The target was a phosphotyrosine protein phosphatase I domain-containing protein from a Caldilineaceae bacterium.

Target sequence: MPSLLFVCTANRIRSPLAEYLFRSKLKQQADLDPADVWQIESAGTWAQPDRPPMASAMSVAAQYGMDISSHRSRSVDAVDLNRFDLILTMETSQRDALRSEFPSAADRIYTLAEAATGFAYDIDDPIGRSDAVFHRTLVQLDDLLDQGWERLNRAAVYFSSRGEEDV

Starting binder sequence: QEDEERQELMRLAKKVFARMSPEEFREYRRRYREYDEENEDEFEDDESEERTMYDFYREMIEEYLERNGGENEEFREEYKKLKQ

A model of the two together, with the target as the first chain:
């Protein structure tokens, strides 16, 4: 069963939004039981432990019909990156840092943008900005997941199958 | 304007992170987590949490520049401009 980890800075805005968007799209596309769904999680490179999403992130998600209020932040230090088939960062600096820090997972760490489209660029942090900026960030994530849906699914399945062969 | 200064500080912090060794990066990440445990009241709302994160990045940049003086002239100059 494939597994994805979304990574941003604080794990309170971009990565939980991406996590919930991806999970929602899987359910819509495949009409799958949650027990048969992939493992979709998120973490942060500079995360305080056990914090809810930021208020603006919860608000913009609610406008999209998503309730993310149960999400609790965690550091990438609290996650075993080796158990994820695909690790998707919001920023190139995060990708590069994690590749350096976890060389055994490096070939499975990409920015979301490059994994979805083939071109690496950053999804900017909306922290400290208006609700309109938070909304545009959510739309950007939603569009990237749609554009890259087949690429992302193939990559996750590929790495899941490859891990099975490496015993 | 203060938002712009905070964003420039965060951009500088990312450049500093990119030069850190994995051990240094893990050390600063651990310090930030421990800061939260000791200063829980400073995370009461989004504005307070943002200010605390900004202050931590500032302290981290200053400490890193002191520890790595000769190799960090570029970052030192950028930081001086930011403080002006």

Nothing was measured in the lab, and every structure and outcome described here is a computational prediction.

Round 1 made F25R in the binder's second helix. The modeled interface after this mutation was plausibly far more stable. The starting design, with F25, had no reliable placement on the target. R25 lay against target A97 and E101, hydrogen bonded to S100 and formed a salt bridge with E101. A long, positive side chain probably suited this polar, acidic stretch of target helix in a way a phenyl ring could not. This design became the template.

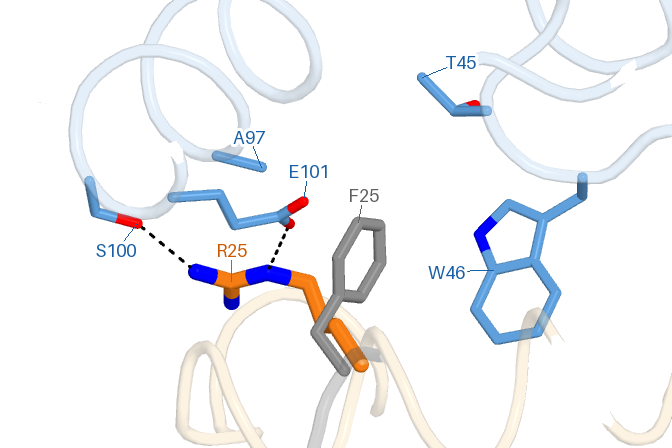
F25R beside target A97, S100 and E101, with the old side chain in gray, the new one in orange and target residues in blue. Dashes in these pictures mark polar contacts in a single prediction; the description keeps to bonds found in a majority of the models.

Round 2 combined F17M in helix 1, R33L in helix 2, and E50W and F56L in helix 3. With these mutations, the binder's predicted affinity fell. M17 kept the contact with target W46, but L56 gave it up and only grazed Q48. L33 still met target S75 but could not replace the arginine's salt bridge to D77. W50 rested on target I127 and G128 without the glutamate's hydrogen bond to the G128 backbone. Any of these losses could have contributed, and the template was kept.

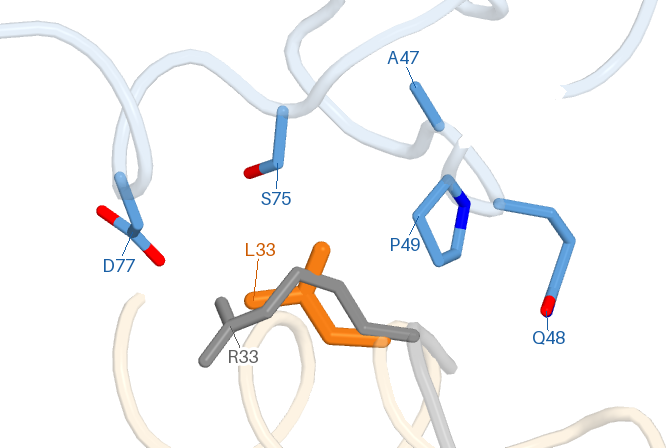
R33L with target Q48, P49, S75 and D77.

Round 3 tried P22G in helix 2. Against the template, it was predicted to make a poorer binder. The proline had sat against target S100 and E101, whereas glycine hardly reached E101. Removing the ring probably cost both packing and backbone rigidity close to binder R25. The mutation was dropped.

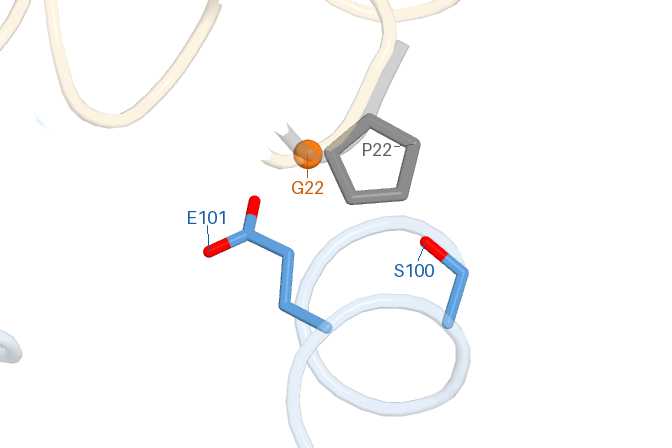
P22G with target S100 and E101.

Round 4 made E50D in helix 3. Compared with the template, this binder showed a loss of predicted affinity. E50 had leaned on target I127 and hydrogen bonded to the G128 backbone, while aspartate made only glancing contact with either. Binder M10 also lost touch with target D125, although the backbone of binder Y32 gained a hydrogen bond to target Q48. Looser packing on the I127 loop may explain the result. E50 stayed.

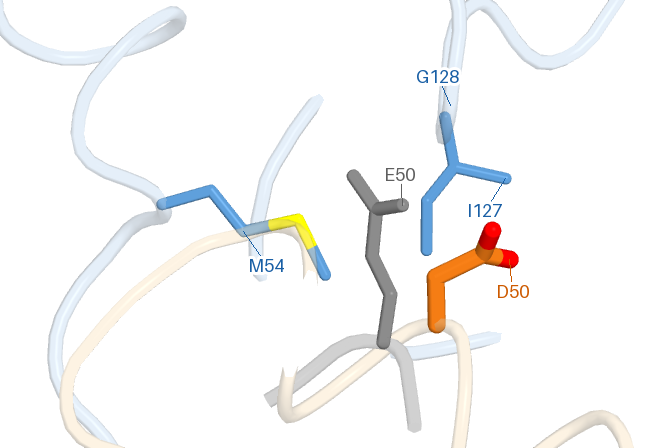
E50D with target M54, I127 and G128.

Round 5 combined M10N in helix 1, R26N and N39A in helix 2, and E50R. When these were modeled, the complex was destabilized. N10 gave up the methionine's packing on target D125 and I127. N26 scarcely met target E101, whose backbone the arginine had hydrogen bonded. R50 kept I127 but lost the bond to G128, and position 39 had no lasting contact in either form. Among several shifts elsewhere, binder R29 lost its salt bridge to target D77. The damage could not be assigned to one mutation, and none was kept.

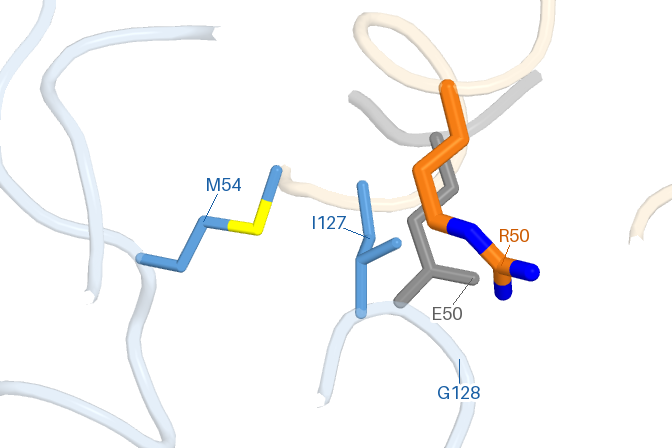
E50R with target M54, I127 and G128.

Round 6 made R25Y, R29H and E37S in helix 2, together with E50N. The modeled interface was plausibly far less stable, and the binder no longer had a dependable position on the target. In the template, R25 had paired with target E101, R29 with both D77 and E101, and E37 with target R51. Tyrosine, serine and a mostly neutral histidine are poor substitutes in salt bridges. Given round 1, losing R25 was a likely cause, though it was not isolated. The template stood.

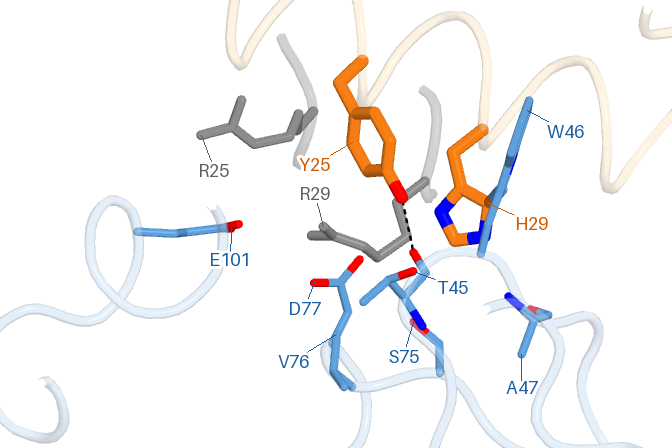
R29H and R25Y with target T45, W46, D77 and E101.

Round 7 tried M53T in helix 3. With it, predicted affinity fell. The methionine had packed against target I127, and the short, branched threonine made no lasting target contact. Binder M10 also came away from target D125, and binder D46 traded contacts with target A55 and S56 for a salt bridge to R12. Reaching I127 from here seemed to need a long nonpolar side chain, so M53 was retained.

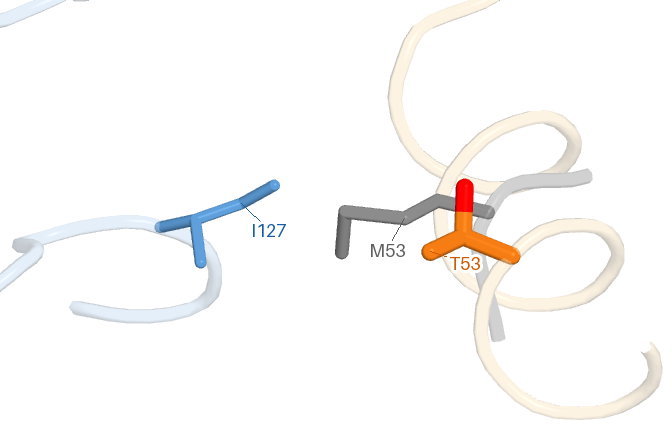
M53T with target I127.

Round 8 made E50N alone. Against the template, it was predicted to leave binding about the same. Asparagine lost the hydrogen bond to target G128 but stayed against I127, so neither that bond nor the negative charge appeared essential. Asparagine is about as short as aspartate, which meant length alone could not explain round 4. Keeping the I127 contact may have been the difference. The template kept E50.

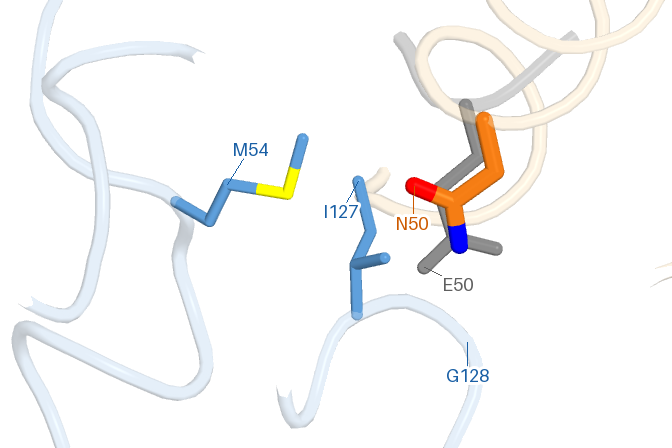
E50N with target M54, I127 and G128.

Round 9 made D46E in helix 3. Compared with the template, this binder showed a gain in predicted affinity. Like the aspartate, E46 packed on target M54 and A55 and hydrogen bonded to the A55 backbone, but it lost the bonds to S56. Binder R29 and E49 also shed some packing. The Y32 backbone bond to target Q48 appeared, as it had in designs that did not improve. The longer side chain may have reached A55 with less strain, but the contacts did not explain the gain. D46E joined the template.

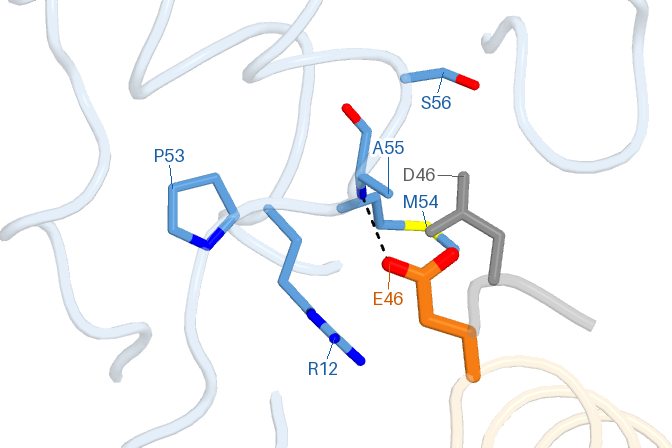
D46E with target M54, A55 and S56.

Round 10 tried D36Y in helix 2. When it was modeled, the complex was stabilized. The aspartate had touched target Q48 and formed a salt bridge with R51, while tyrosine packed against both. A broad aromatic ring can cover the flat amide and guanidinium groups of such residues, which may have been worth more than an exposed charge pair. The gain came despite some lost packing at binder R29 and Y32, and D36Y was carried forward.

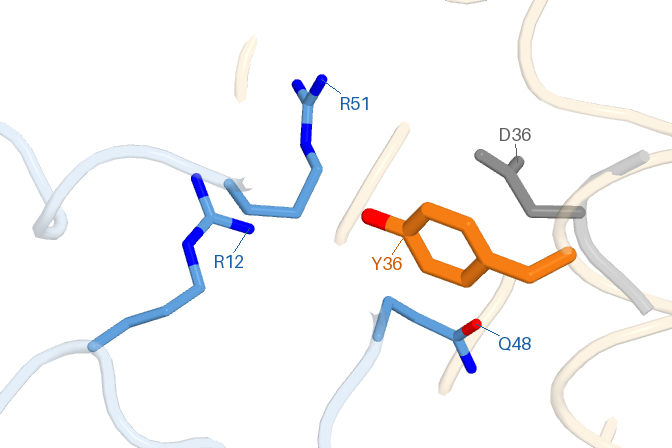
D36Y with target R12, Q48 and R51.

Round 11 combined Q7E and F17Y in helix 1, Y36L, and E49W in helix 3. The modeled interface was plausibly far less stable. E7 turned a packing contact with target R129 into a salt bridge, and Y17 stayed on target W46. L36 kept Q48 but lost R51. W49 found target A10, M54, I127 and Q48, at the cost of the glutamate's salt bridges to R12 and R51, and binder M53 lost I127. Leaving those two target arginines without this acidic partner was a plausible cause, though untested alone. All four mutations were discarded.

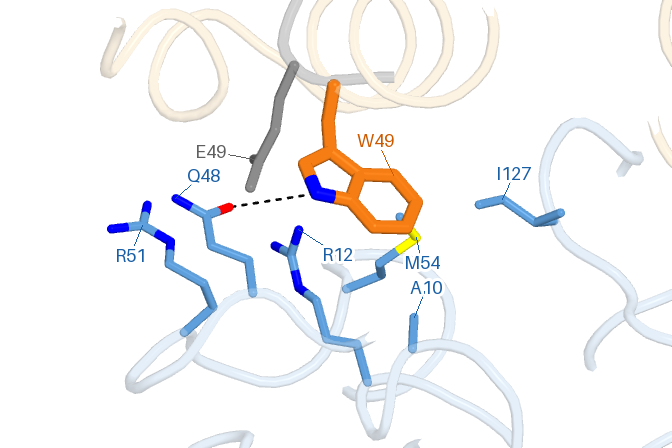
E49W with target R12, Q48, R51, M54 and I127.

Round 12 made Y36E. With it, predicted affinity fell. Glutamate touched target Q48 and R51, as tyrosine had, and restored a salt bridge to R51, while binder R33 gained bonds to target S75 and D77. The added polar contacts did not compensate. Tyrosine had now outperformed both acids, suggesting that ring surface mattered more here than charge. Y36 remained.

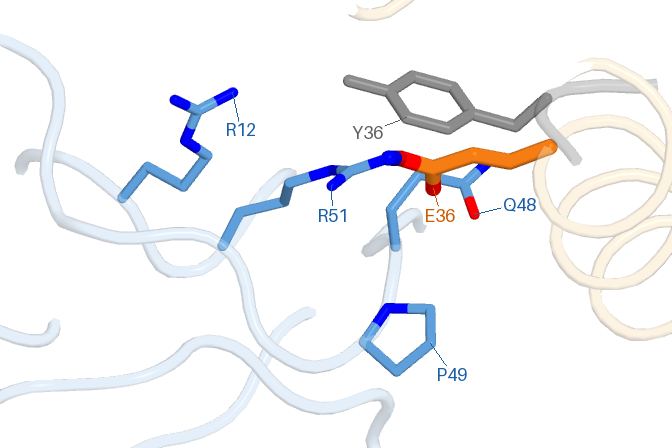
Y36E with target Q48, P49 and R51.

Round 13 combined F17H, Y32H in helix 2, R33L and E50F. Against the template, they were predicted to make a much poorer binder. Both histidines still touched target W46, though position 32 lost its backbone bond to Q48. L33 met target P49, where the arginine had only brushed Q48, and F50 kept the glutamate's contacts with M54 and I127. Binder R29 shifted off target W46 and lost its bond to the T45 backbone. Smaller, more polar rings may have covered the tryptophan less well, but the contacts did not clearly account for so large a drop. The template was unchanged.

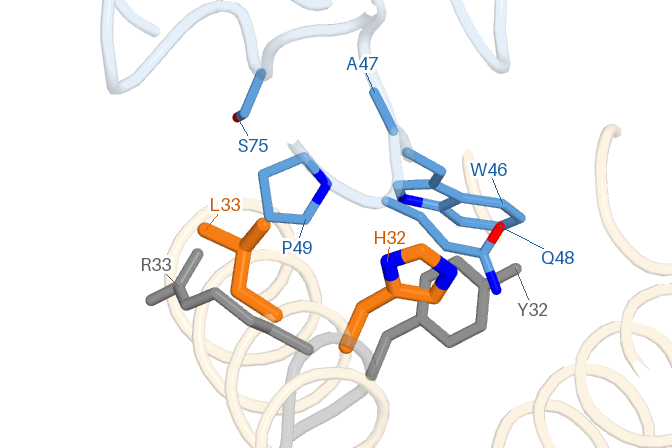
Y32H and R33L with target W46, A47, Q48 and P49.

Round 14 tried D3E near the start of helix 1. Compared with the template, this binder showed essentially no change in predicted affinity. The aspartate had made no lasting contact, and glutamate reached target R129 to form a salt bridge. Meanwhile, binder E46 lost packing on target A55, and binder E50 on I127. The new pair may have been too exposed to add much, or been offset by those losses. It was not adopted.

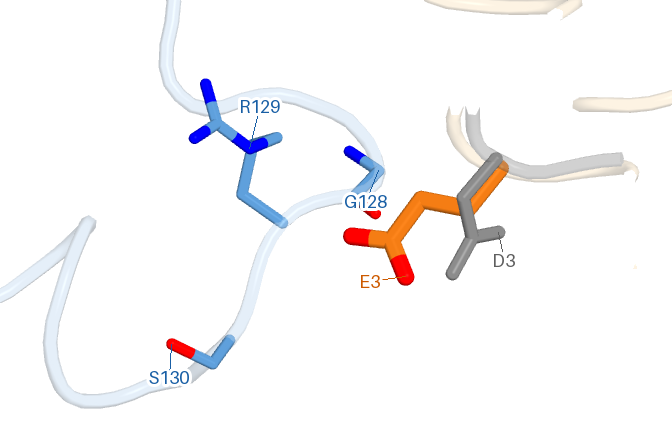
D3E with target G128, R129 and S130.

Round 15 made P22Y, R25Y, R29A and Y36N, all in helix 2. When these were modeled, the complex was severely destabilized, and the binder could not be placed with confidence. The mutations removed the proline that lay on target S100 and E101, both arginines that formed salt bridges at the D77 and E101 patch, and the ring on Q48 and R51. As in round 6, replacing R25 and R29 together with other mutations coincided with losing the pose, which pointed to these arginines as anchors. The template was kept.

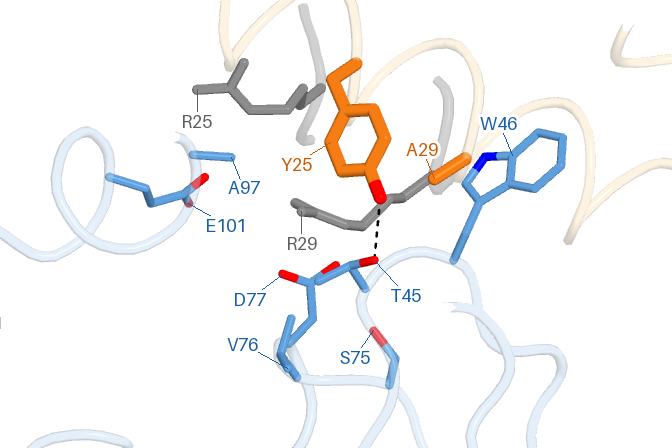
R25Y and R29A with target W46, D77, A97 and E101.

Round 16 combined F17V, E38A in helix 2, and Y57A and R58E in helix 3. The modeled interface was plausibly more stable. Valine preserved the contact with target W46, so an aromatic ring was not required at position 17. A57 gave up the tyrosine's faint contacts with target T9 and W46, and positions 38 and 58 had no steady contact before or after. Binder R29 lost its bond to the target T45 backbone. These contacts offered no explanation for the gain, and no single mutation could be credited. All four were carried forward.

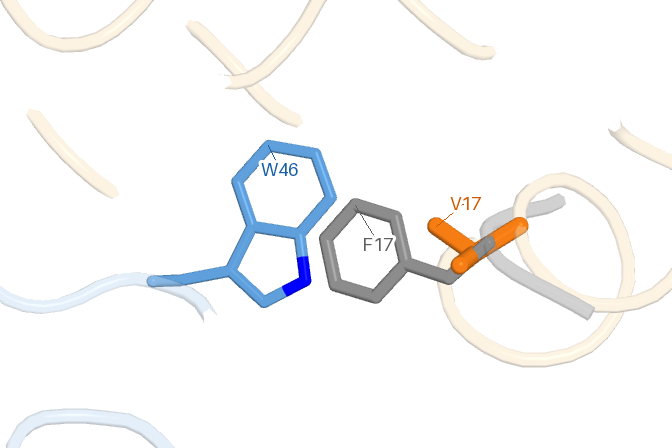
F17V with target W46.

The round 16 design was the best overall, carrying F17V, F25R, D36Y, E38A, D46E, Y57A and R58E. It had a confidently modeled interface and was predicted to bind far better than the start.

Final binder sequence: QEDEERQELMRLAKKVVARMSPEERREYRRRYREYYEANEDEFEDEESEERTMYDFAEEMIEEYLERNGGENEEFREEYKKLKQ

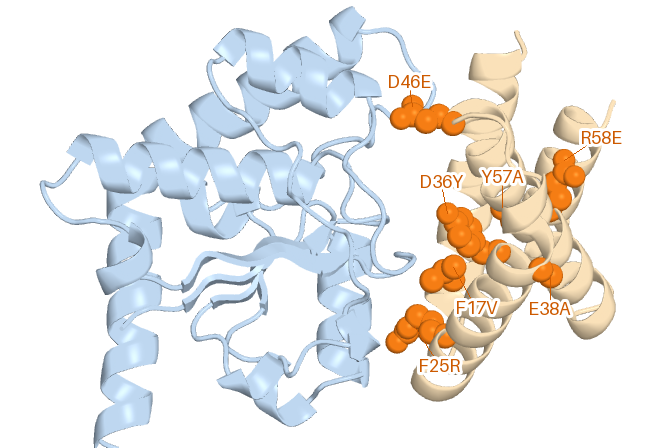
The whole final complex, with the target in pale blue, the binder in pale orange and side chains that differ from the start as orange spheres.

Above all, the predictions favored long, positive side chains facing target D77 and E101. Binder R25 had the strongest evidence, with R29 and R26 alongside it and P22 packed against target S100 and E101. Target W46 was covered by binder V17, Y28, R29 and Y32. At target Q48 and R51, tyrosine was preferred to either acid at binder position 36, and it ended with a hydrogen bond to R51. Glutamate was favored over aspartate at position 46, against target M54 and A55. Binder E49 paired with target R12 and R51, and binder K14 with target E91, although neither was tested alone. Target I127 was met by the long, nonpolar M53, by a backbone hydrogen bond from binder Q7, and by position 50, where glutamate or asparagine served.

The predictions argued against aromatic residues at binder position 25, glycine at 22, aspartate at 50 and threonine at 53, and less directly against removing the charges at 29 and 49. Extra salt bridges to target R51 or R129 brought no predicted gain, so a new charge pair was not in itself a reason to expect tighter binding.